# Reading the interface of a minibinder against an excisionase family protein

The starting design is an 89-residue minibinder modelled against an excisionase family DNA binding domain-containing protein from Enterococcaceae. All structures and outcomes here come from computational prediction, and none from measurement.

Target sequence: MLSVEQLAQELNVTTRTIRNYLKEGKIKGTKIGGQWRFSERDIYDFLGKSDDIIVKNTAIESYVKDVPQNNEGLVTLTFSLNTESDIEFVKNKILKHFNSVYGSNQQNKSFEYQLLPRNLVRITLIGPHAYILNFGNWLTNFIELSIQNYQE

Starting design: SYLKEILNALAAREIVRIRISNVKSSEDMSRVIDSLEKRGGKIKYFRAFENKDGKLVLQLSVERRGIPPKGKVKKIIIPKAEELLKELN

Predicted complex (target, then binder):
Amino acid sequence: MLSVEQLAQELNVTTRTIRNYLKEGKIKGTKIGGQWRFSERDIYDFLGKSDDIIVKNTAIESYVKDVPQNNEGLVTLTFSLNTESDIEFVKNKILKHFNSVYGSNQQNKSFEYQLLPRNLVRITLIGPHAYILNFGNWLTNFIELSIQNYQE
Amino acid sequence: SYLKEILNALAAREIVRIRISNVKSSEDMSRVIDSLEKRGGKIKYFRAFENKDGKLVLQLSVERRGIPPKGKVKKIIIPKAEELLKELN
Repeated sequence: MLSVEQLAQELNVTTRTIRNYLKEGKIKGTKIGGQWRFSERDIYDFLGKSDDIIVKNTAIESYVKDVPQNNEGLVTLTFSLNTESDIEFVKNKILKHFNSVYGSNQQNKSFEYQLLPRNLVRITLIGPHAYILNFGNWLTNFIELSIQNYQE
Repeated sequence: SYLKEILNALAAREIVRIRISNVKSSEDMSRVIDSLEKRGGKIKYFRAFENKDGKLVLQLSVERRGIPPKGKVKKIIIPKAEELLKELN
């Protein structure tokens, strides 16, 4: 059975979000010794009935509404890309970089991609300070070099 | 099949929201995204993260390319990414 903290990590949301779901009756749990516990069945049932959790809230909204558990930060970067081909190229390279450099050893890292009107792309990183700063810096350098080189 | 469920929802102009668990690599995430885009999907959003067990999860929102959605949401939960990936072969 999962704690509130473990469930928050399983769903990539804050513990406050889990407690709000409990208060709103959106997720079922069992109190054991004054602490909430959640079975895999509770999680599965919640995912099946709630429209909110899979993709509803952006990482920015969730991050701003709660207190970080550790030395964490948020970086959000918006890029104006010229074509759908540029967007596809950037998307695939960013996913590859995330997995090869950050994806294997630390559980509190996340990366969010959002397509906005007029070929704007927003990338949001949440995690340890080194993660967000290093990946953020890599993103800006990569996109500037790749878009300039691709267009040339 | 998960792929048929996704494609039927896109054909109905629904917004398809998908959670794929137990993804082994970013390459597998890219294969999912690329395959959906080749089949007429437009990826509006995705998020990648490690769950409580250190396993990769991909969550995404897909719409039918070139046609505004009707606003209805179809949720698809895929506990084992390999099941979808086998369909994409």

The binder's second strand pairs with a target strand: binder Lys44, Phe46 and Ala48 make backbone hydrogen bonds with target Leu115, Tyr113 and Phe111. The binder's second helix lies against the target helix bearing Lys91, Leu95 and Asn99, while its other strands reach target Glu10, Leu47, Ile54 and Val55. Each trial makes one or more swaps in the running best, initially this design.

## The paired strand and its neighbours

Which is predicted to bind more strongly, the variant with binder Phe46 to Ile or the running best? The variant appears stronger, and Ile46 is carried forward.

Isoleucine keeps the backbone bond to target Tyr113 and the packing on Lys91 and Tyr113, but gives up the ring's contacts with Leu95 and Phe111. Binder Arg65 gains a salt bridge to target Glu88. A beta-branched residue may suit the strand, though the contacts alone do not explain the gain.

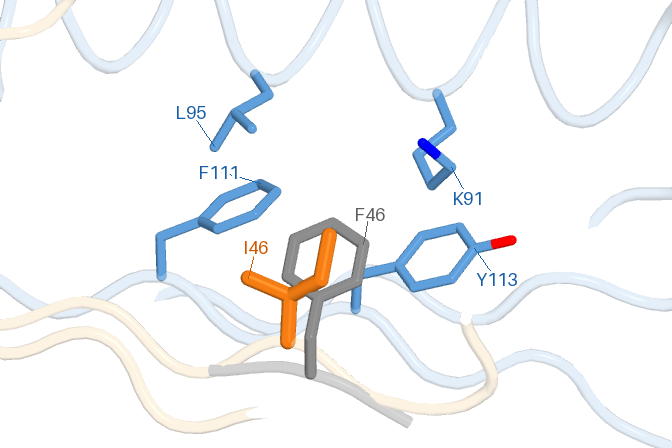
Binder Phe46 to Ile, with the old side chain gray, the new one orange, and target Lys91, Leu95, Phe111 and Tyr113 blue. Here and below, any dashes link polar atoms that lie close in one sampled model; the description keeps to bonds found in a majority of the models.

If the budget covers only improved binders, does the combination of binder Lys42 to Asn, Glu50 to Gln and Arg65 to Tyr qualify? It doesn't; predicted binding goes down.

Tyr65 offers a hydrogen bond to target Glu84 where arginine makes salt bridges to Glu84 and Glu88. Asn42 loses the packing on target Glu84, and Gln50 loses a hydrogen bond to the backbone of target Asn105. Removing positive charge beside an acidic patch is a plausible cost, but no swap is tested alone.

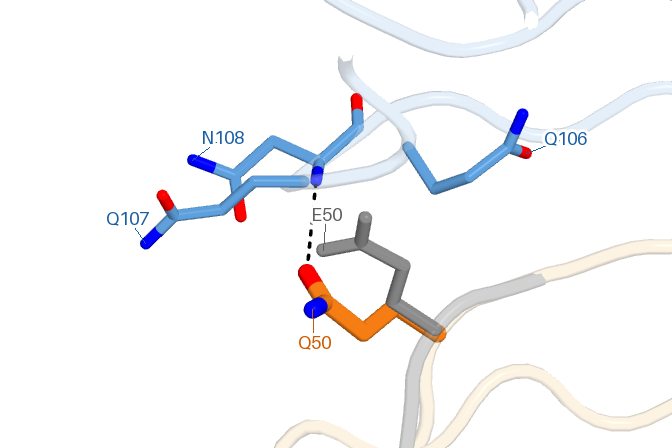
Binder Glu50 to Gln near target Gln106, Gln107 and Asn108, with the old binder laid onto the new pose.

Is it true that binder Arg17 to Lys with Phe49 to Trp would leave binding unaffected? No, binding is predicted to rise, and both swaps stay.

Tryptophan keeps phenylalanine's contacts with target Leu11, Asn12 and Ser110, adds packing on Glu10, and hydrogen bonds to the backbone at Gln9 and Glu10. Its larger ring and NH donor may account for the gain. Binder Lys17, which changes alongside it, still rests on target Val55 but no longer on Ile54.

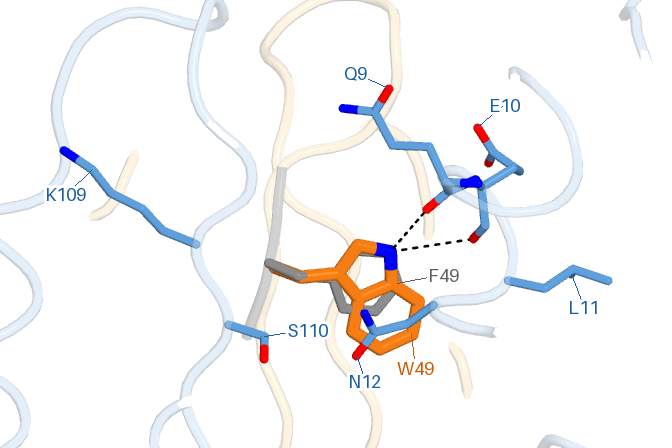
Binder Phe49 to Trp beside target Gln9, Glu10, Leu11, Asn12 and Ser110.

Is the variant with binder Ser21 to Asn, Trp49 to Tyr and Arg65 to Pro a poorer binder than the running best? Yes, it is predicted to be poorer.

Of tryptophan's target partners, Tyr49 retains only Ser110. Pro65 loses the salt bridges to target Glu84 and Glu88, and Asn21 loses serine's faint contact with target Glu10. The pose also shifts, parting binder Arg19 from target Glu10 and Leu47, so the cost may have several sources.

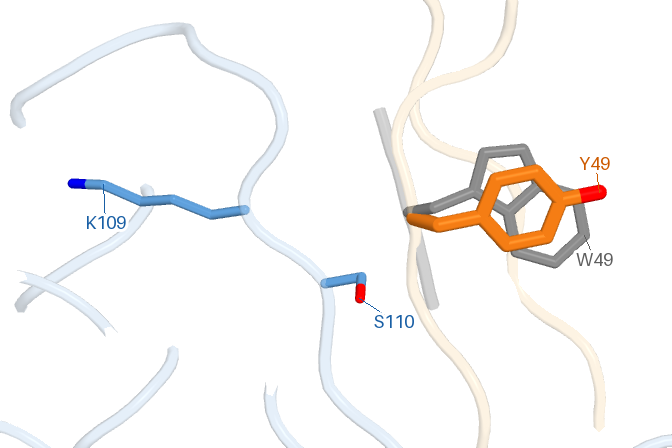
Binder Trp49 to Tyr near target Lys109 and Ser110, with the old binder laid onto the new pose.

How does binder Lys42 to His with Val73 to Ala rank against the running best? The running best is predicted to bind more strongly.

Lys42 makes a salt bridge with target Glu84, whereas the shorter, mostly neutral histidine settles on target Leu115. Binder Val73 only grazes target Val55, and alanine makes no lasting contact. The lost charge pair is a likely cause, although alanine could also loosen the binder's own packing.

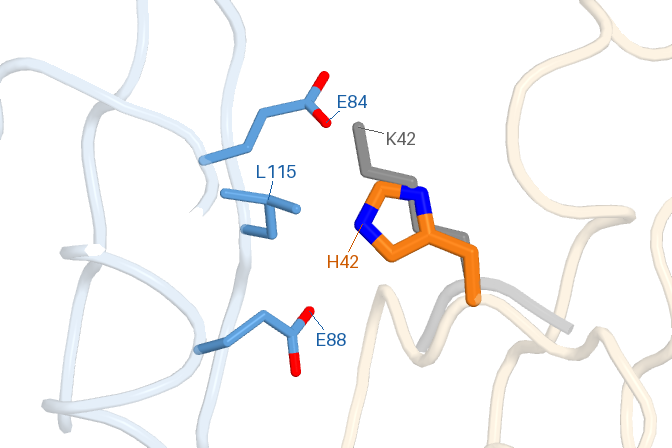
Binder Lys42 to His with target Glu84, Glu88 and Leu115.

Does binder Trp49 to Phe with Gln59 to Leu qualify for a budget reserved for stronger binders? No, modelled binding falls.

Phe49 still packs against target Leu11 and Asn12 but cannot donate tryptophan's hydrogen bonds. Leu59 likewise loses glutamine's bond to the backbone of target Ile53, and binder Lys75 lets go of the backbone at target Leu47 and Gly48. Together these losses suggest that bonds to the target's exposed backbone are useful.

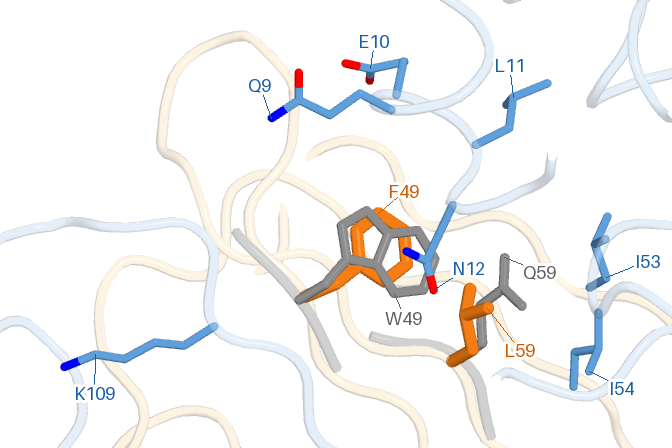
Binder Trp49 to Phe and Gln59 to Leu, with target Gln9 through Asn12, Ile53 and Ile54.

## The helix face and nearby loops

Would binding be unaffected by binder Ser30 to Leu, Ala48 to Phe and Glu50 to Asp? No, it is expected to rise, and all three swaps join the running best.

Leu30 trades serine's hydrogen bond to target Asn99 for packing on Leu95, Lys96 and Asn99. Phe48 keeps the strand pairing and alanine's contact with target Phe98, adding packing on Leu95 and Phe111. Asp50 exchanges hydrogen bonds to target Tyr102 and Asn105 for a salt bridge with Lys109. Fuller cover of a hydrophobic patch probably helps, though the new charge pair may share the credit.

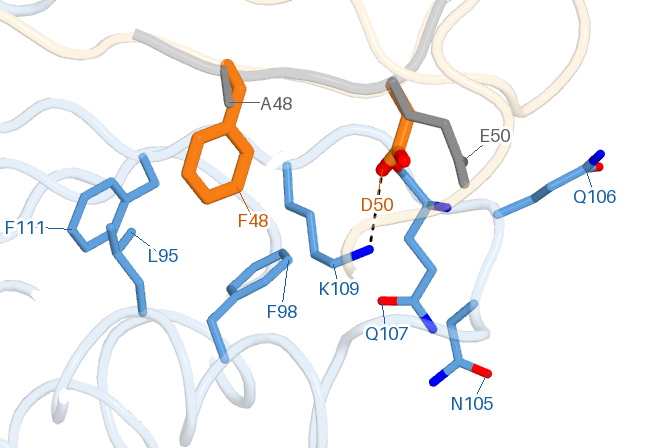
Binder Glu50 to Asp and Ala48 to Phe, with target Leu95, Phe98, Asn105, Lys109 and Phe111.

Do binder Lys17 to Asn, Ser21 to Thr and Asp50 to Glu make a poorer binder? No, predicted binding is equivalent, and the running best stands.

Asn17 merely brushes target Val55, where lysine packs, and Thr21 finds no regular partner. Glu50 leaves target Lys109 for Gln107 and the backbone of Asn108. The pose shifts, and binder Arg19 loses target Glu10 while binder Met29 gains target Phe98. Neither lost salt bridge seems indispensable.

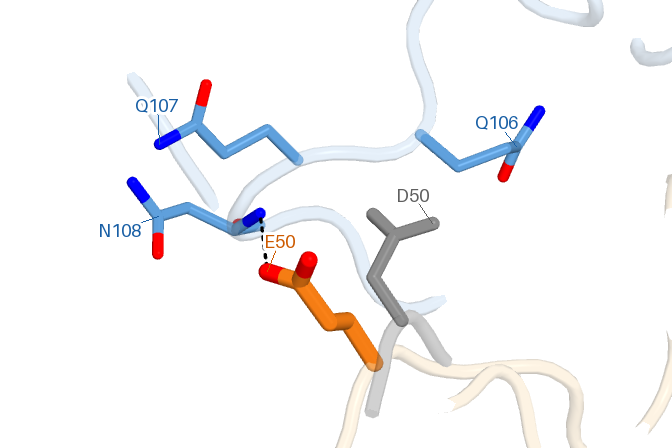
Binder Asp50 to Glu near target Gln106, Gln107 and Asn108, with the old binder laid onto the new pose.

Which binds more strongly in the model, binder Ser26 to Leu or the running best? Neither; they look equivalent, so serine stays.

Both residues lie against target Phe98 and Asn99. Leucine also reaches target Gly103 but forfeits serine's hydrogen bond to Asn99, and binder Phe48 slips off target Leu95. The gains and losses may simply cancel.

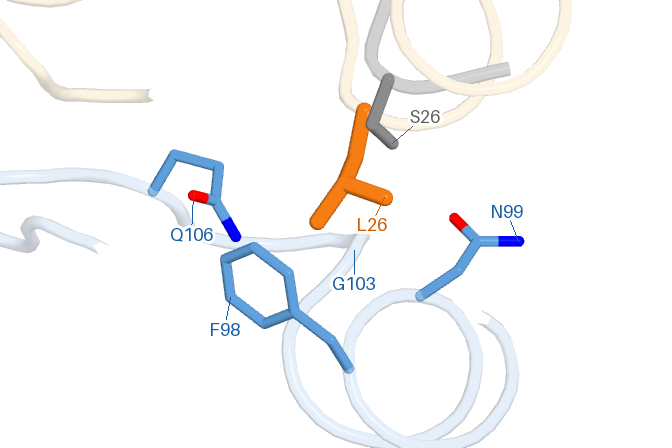
Binder Ser26 to Leu beside target Phe98, Asn99, Gly103 and Gln106.

## Across the sheet and around the rim

With funds only for improvements, does the set of binder Arg19 to Leu, Ser21 to Tyr and Arg47 to Val qualify? It doesn't; predicted binding is far worse.

The variant cannot be placed reliably on the target, so its contacts are unknown. In the running best, Arg19 forms a salt bridge with target Glu10 and lies on Leu47 and Ile54, while binder Arg47 hydrogen bonds to target Asn12 and lies on Ala59 and Glu112. Losing both long, polar side chains may be the trouble, as may the added bulk at binder position 21.

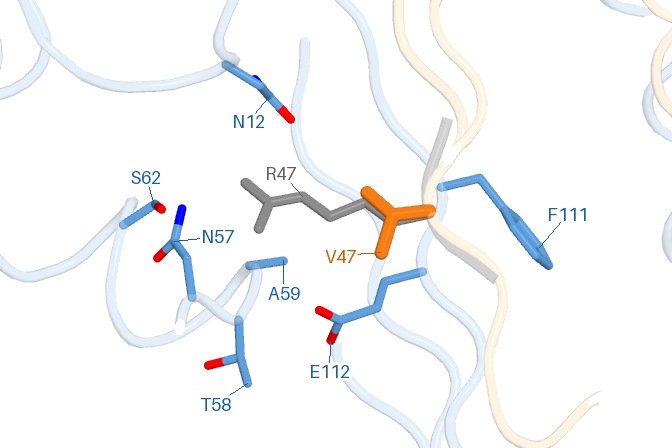
Binder Arg47 to Val near target Asn12, Ala59 and Glu112, with the variant laid onto the earlier design's pose.

Is it true that binder Glu37 to Trp with Gly54 to Tyr would leave binding unaffected? Yes, predicted binding is essentially unchanged, and neither swap is kept.

Trp37 replaces a like-charge approach to target Glu88 with a hydrogen bond, but sacrifices the salt bridge to Lys91 and the bond to Asn92. Binder Tyr54 adds packing on target Gln106 and Gln107, while binder Arg19 loses its salt bridge and packing. This looks like an even exchange.

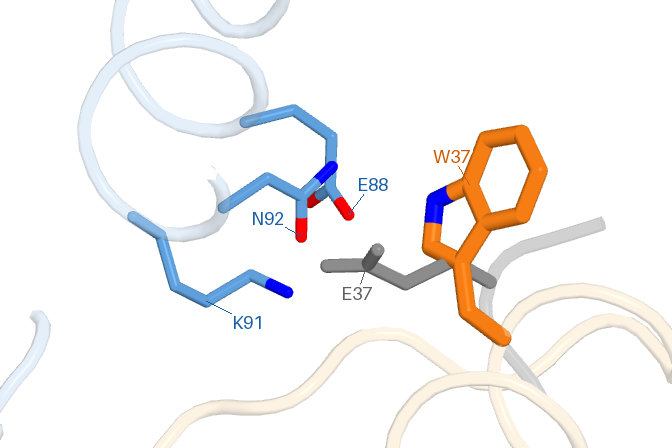
Binder Glu37 to Trp with target Glu88, Lys91 and Asn92.

Is the variant with binder Asp53 to Tyr and Gln59 to Ile poorer than the running best? No, its computed binding is equivalent, and the running best is retained.

Binder position 53 hardly engages the target with either residue. Ile59 exchanges the hydrogen bond to target Ile53 for packing on Val55, which binder Lys17 vacates. Glutamine's bond therefore seems replaceable, at least in this combination.

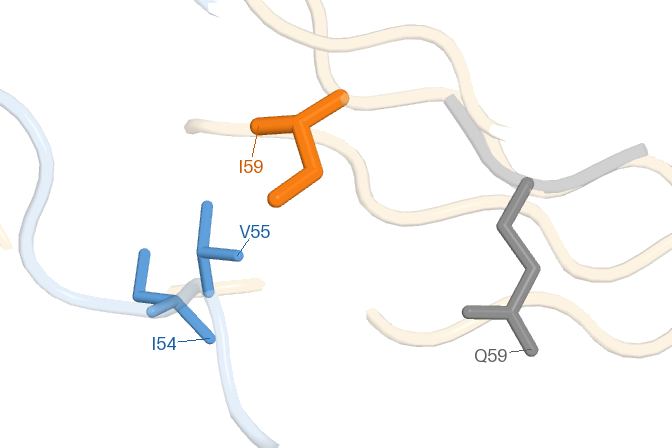
Binder Gln59 to Ile beside target Ile54 and Val55, with the old binder laid onto the new pose.

Between binder Glu27 to Arg with Ile46 to Val and the running best, which binds more strongly? Neither has a predicted edge, so the swaps are left behind.

Binder residue 27 bonds to target Asn99 through its backbone either way, which may explain why reversing its charge is tolerated. Val46 loses isoleucine's contact with target Lys91 but still pairs with and packs on Tyr113, consistent with a beta-branched residue suiting this position.

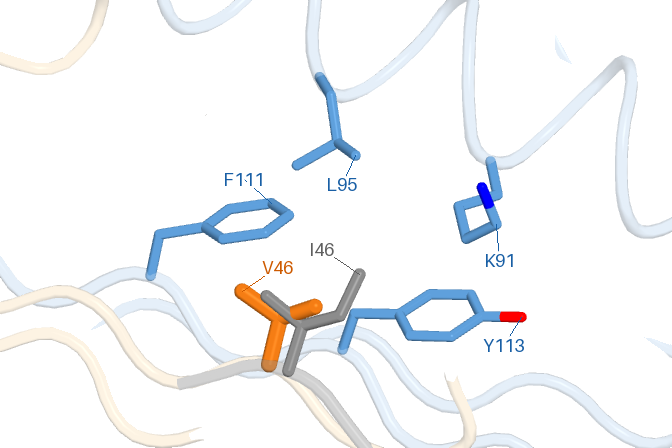
Binder Ile46 to Val with target Lys91, Leu95, Phe111 and Tyr113.

If only a gain justifies the expense, does binder Tyr45 to His with Gly54 to Tyr qualify? It doesn't; predicted binding is flat.

His45 reproduces tyrosine's hydrogen bond to target Glu112 and its packing on Glu112 and Gln114, so either polar ring seems adequate. Binder Tyr54 bonds to and rests on target Gln107, where glycine only skims Gln106. Again, extra contact with this loop comes with no net benefit.

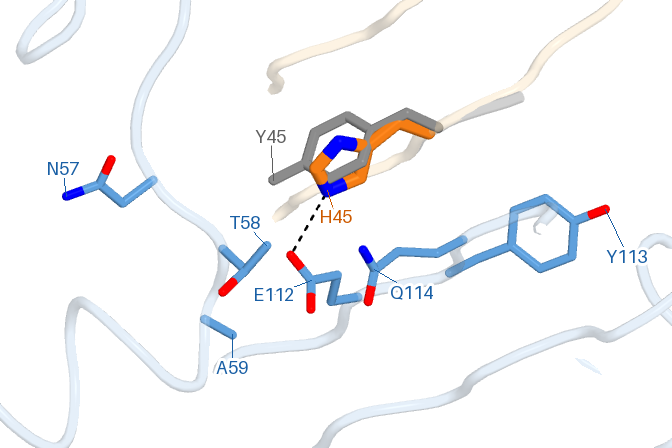
Binder Tyr45 to His near target Thr58, Glu112 and Gln114.

Would binder Glu37 to Gln with Trp49 to Phe leave binding as it is? Yes, the prediction is about the same, and the running best holds.

Phe49 retains only target Ser110, losing tryptophan's contacts from Gln9 through Asn12. Binder Gln37 hydrogen bonds to target Lys91 and Asn92, giving up a salt bridge but removing the like charge beside Glu88. That relief may offset the smaller ring, or tryptophan may matter less than the earlier trials suggest.

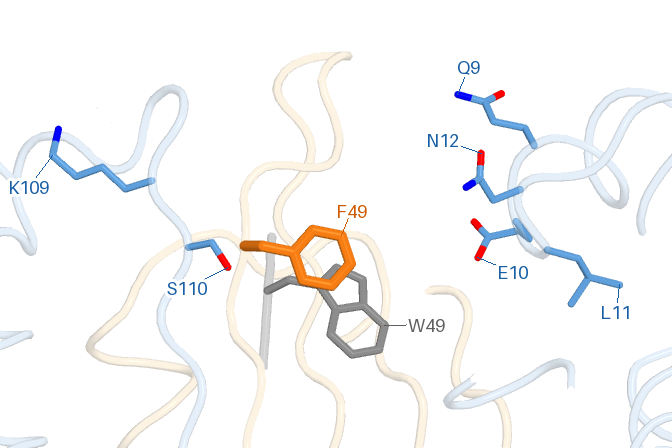
Binder Trp49 to Phe with target Gln9 through Asn12, Lys109 and Ser110.

## The whole interface

The overall best comes from the seventh trial and is predicted to bind far better than the start, with a confidently modelled interface. It carries Arg17 to Lys, Ser30 to Leu, Phe46 to Ile, Ala48 to Phe, Phe49 to Trp and Glu50 to Asp.

Final design: SYLKEILNALAAREIVKIRISNVKSSEDMLRVIDSLEKRGGKIKYIRFWDNKDGKLVLQLSVERRGIPPKGKVKKIIIPKAEELLKELN

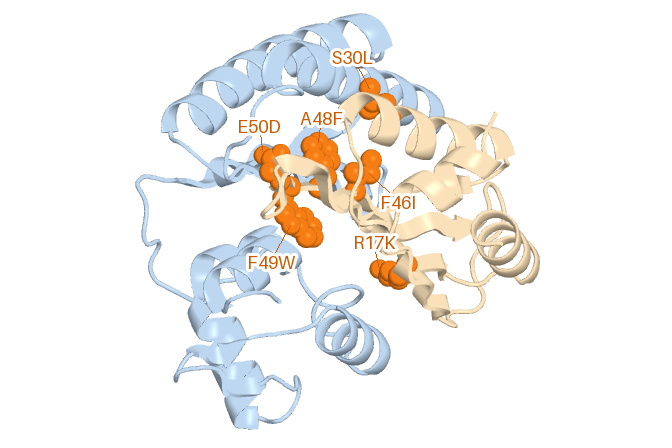
The final complex, with the target pale blue, the binder pale orange and the side chains that differ from the start as orange spheres.

The predictions favor a binder strand that pairs through positions 44, 46 and 48 with target Leu115, Tyr113 and Phe111. Binder position 46 suits a beta-branched hydrophobic residue, and isoleucine there is the only gain traced to a single swap. Binder Leu30 and Phe48, covering the patch around target Leu95 and Phe98, are favored as a group with binder Asp50. Tryptophan at binder position 49 makes the fullest contact with target Gln9 through Asn12, though phenylalanine is tolerated in one combination.

Around this core, the predictions favor positive side chains at binder positions 42 and 65, facing target Glu84 and Glu88, and long polar ones at binder positions 19 and 47, although that evidence comes from combined swaps. Extra bulk at binder positions 26, 37, 53 and 54 shows no predicted advantage. The changes to avoid are removing positive charge beside the acidic patch and, above all, making binder positions 19 and 47 hydrophobic while enlarging position 21.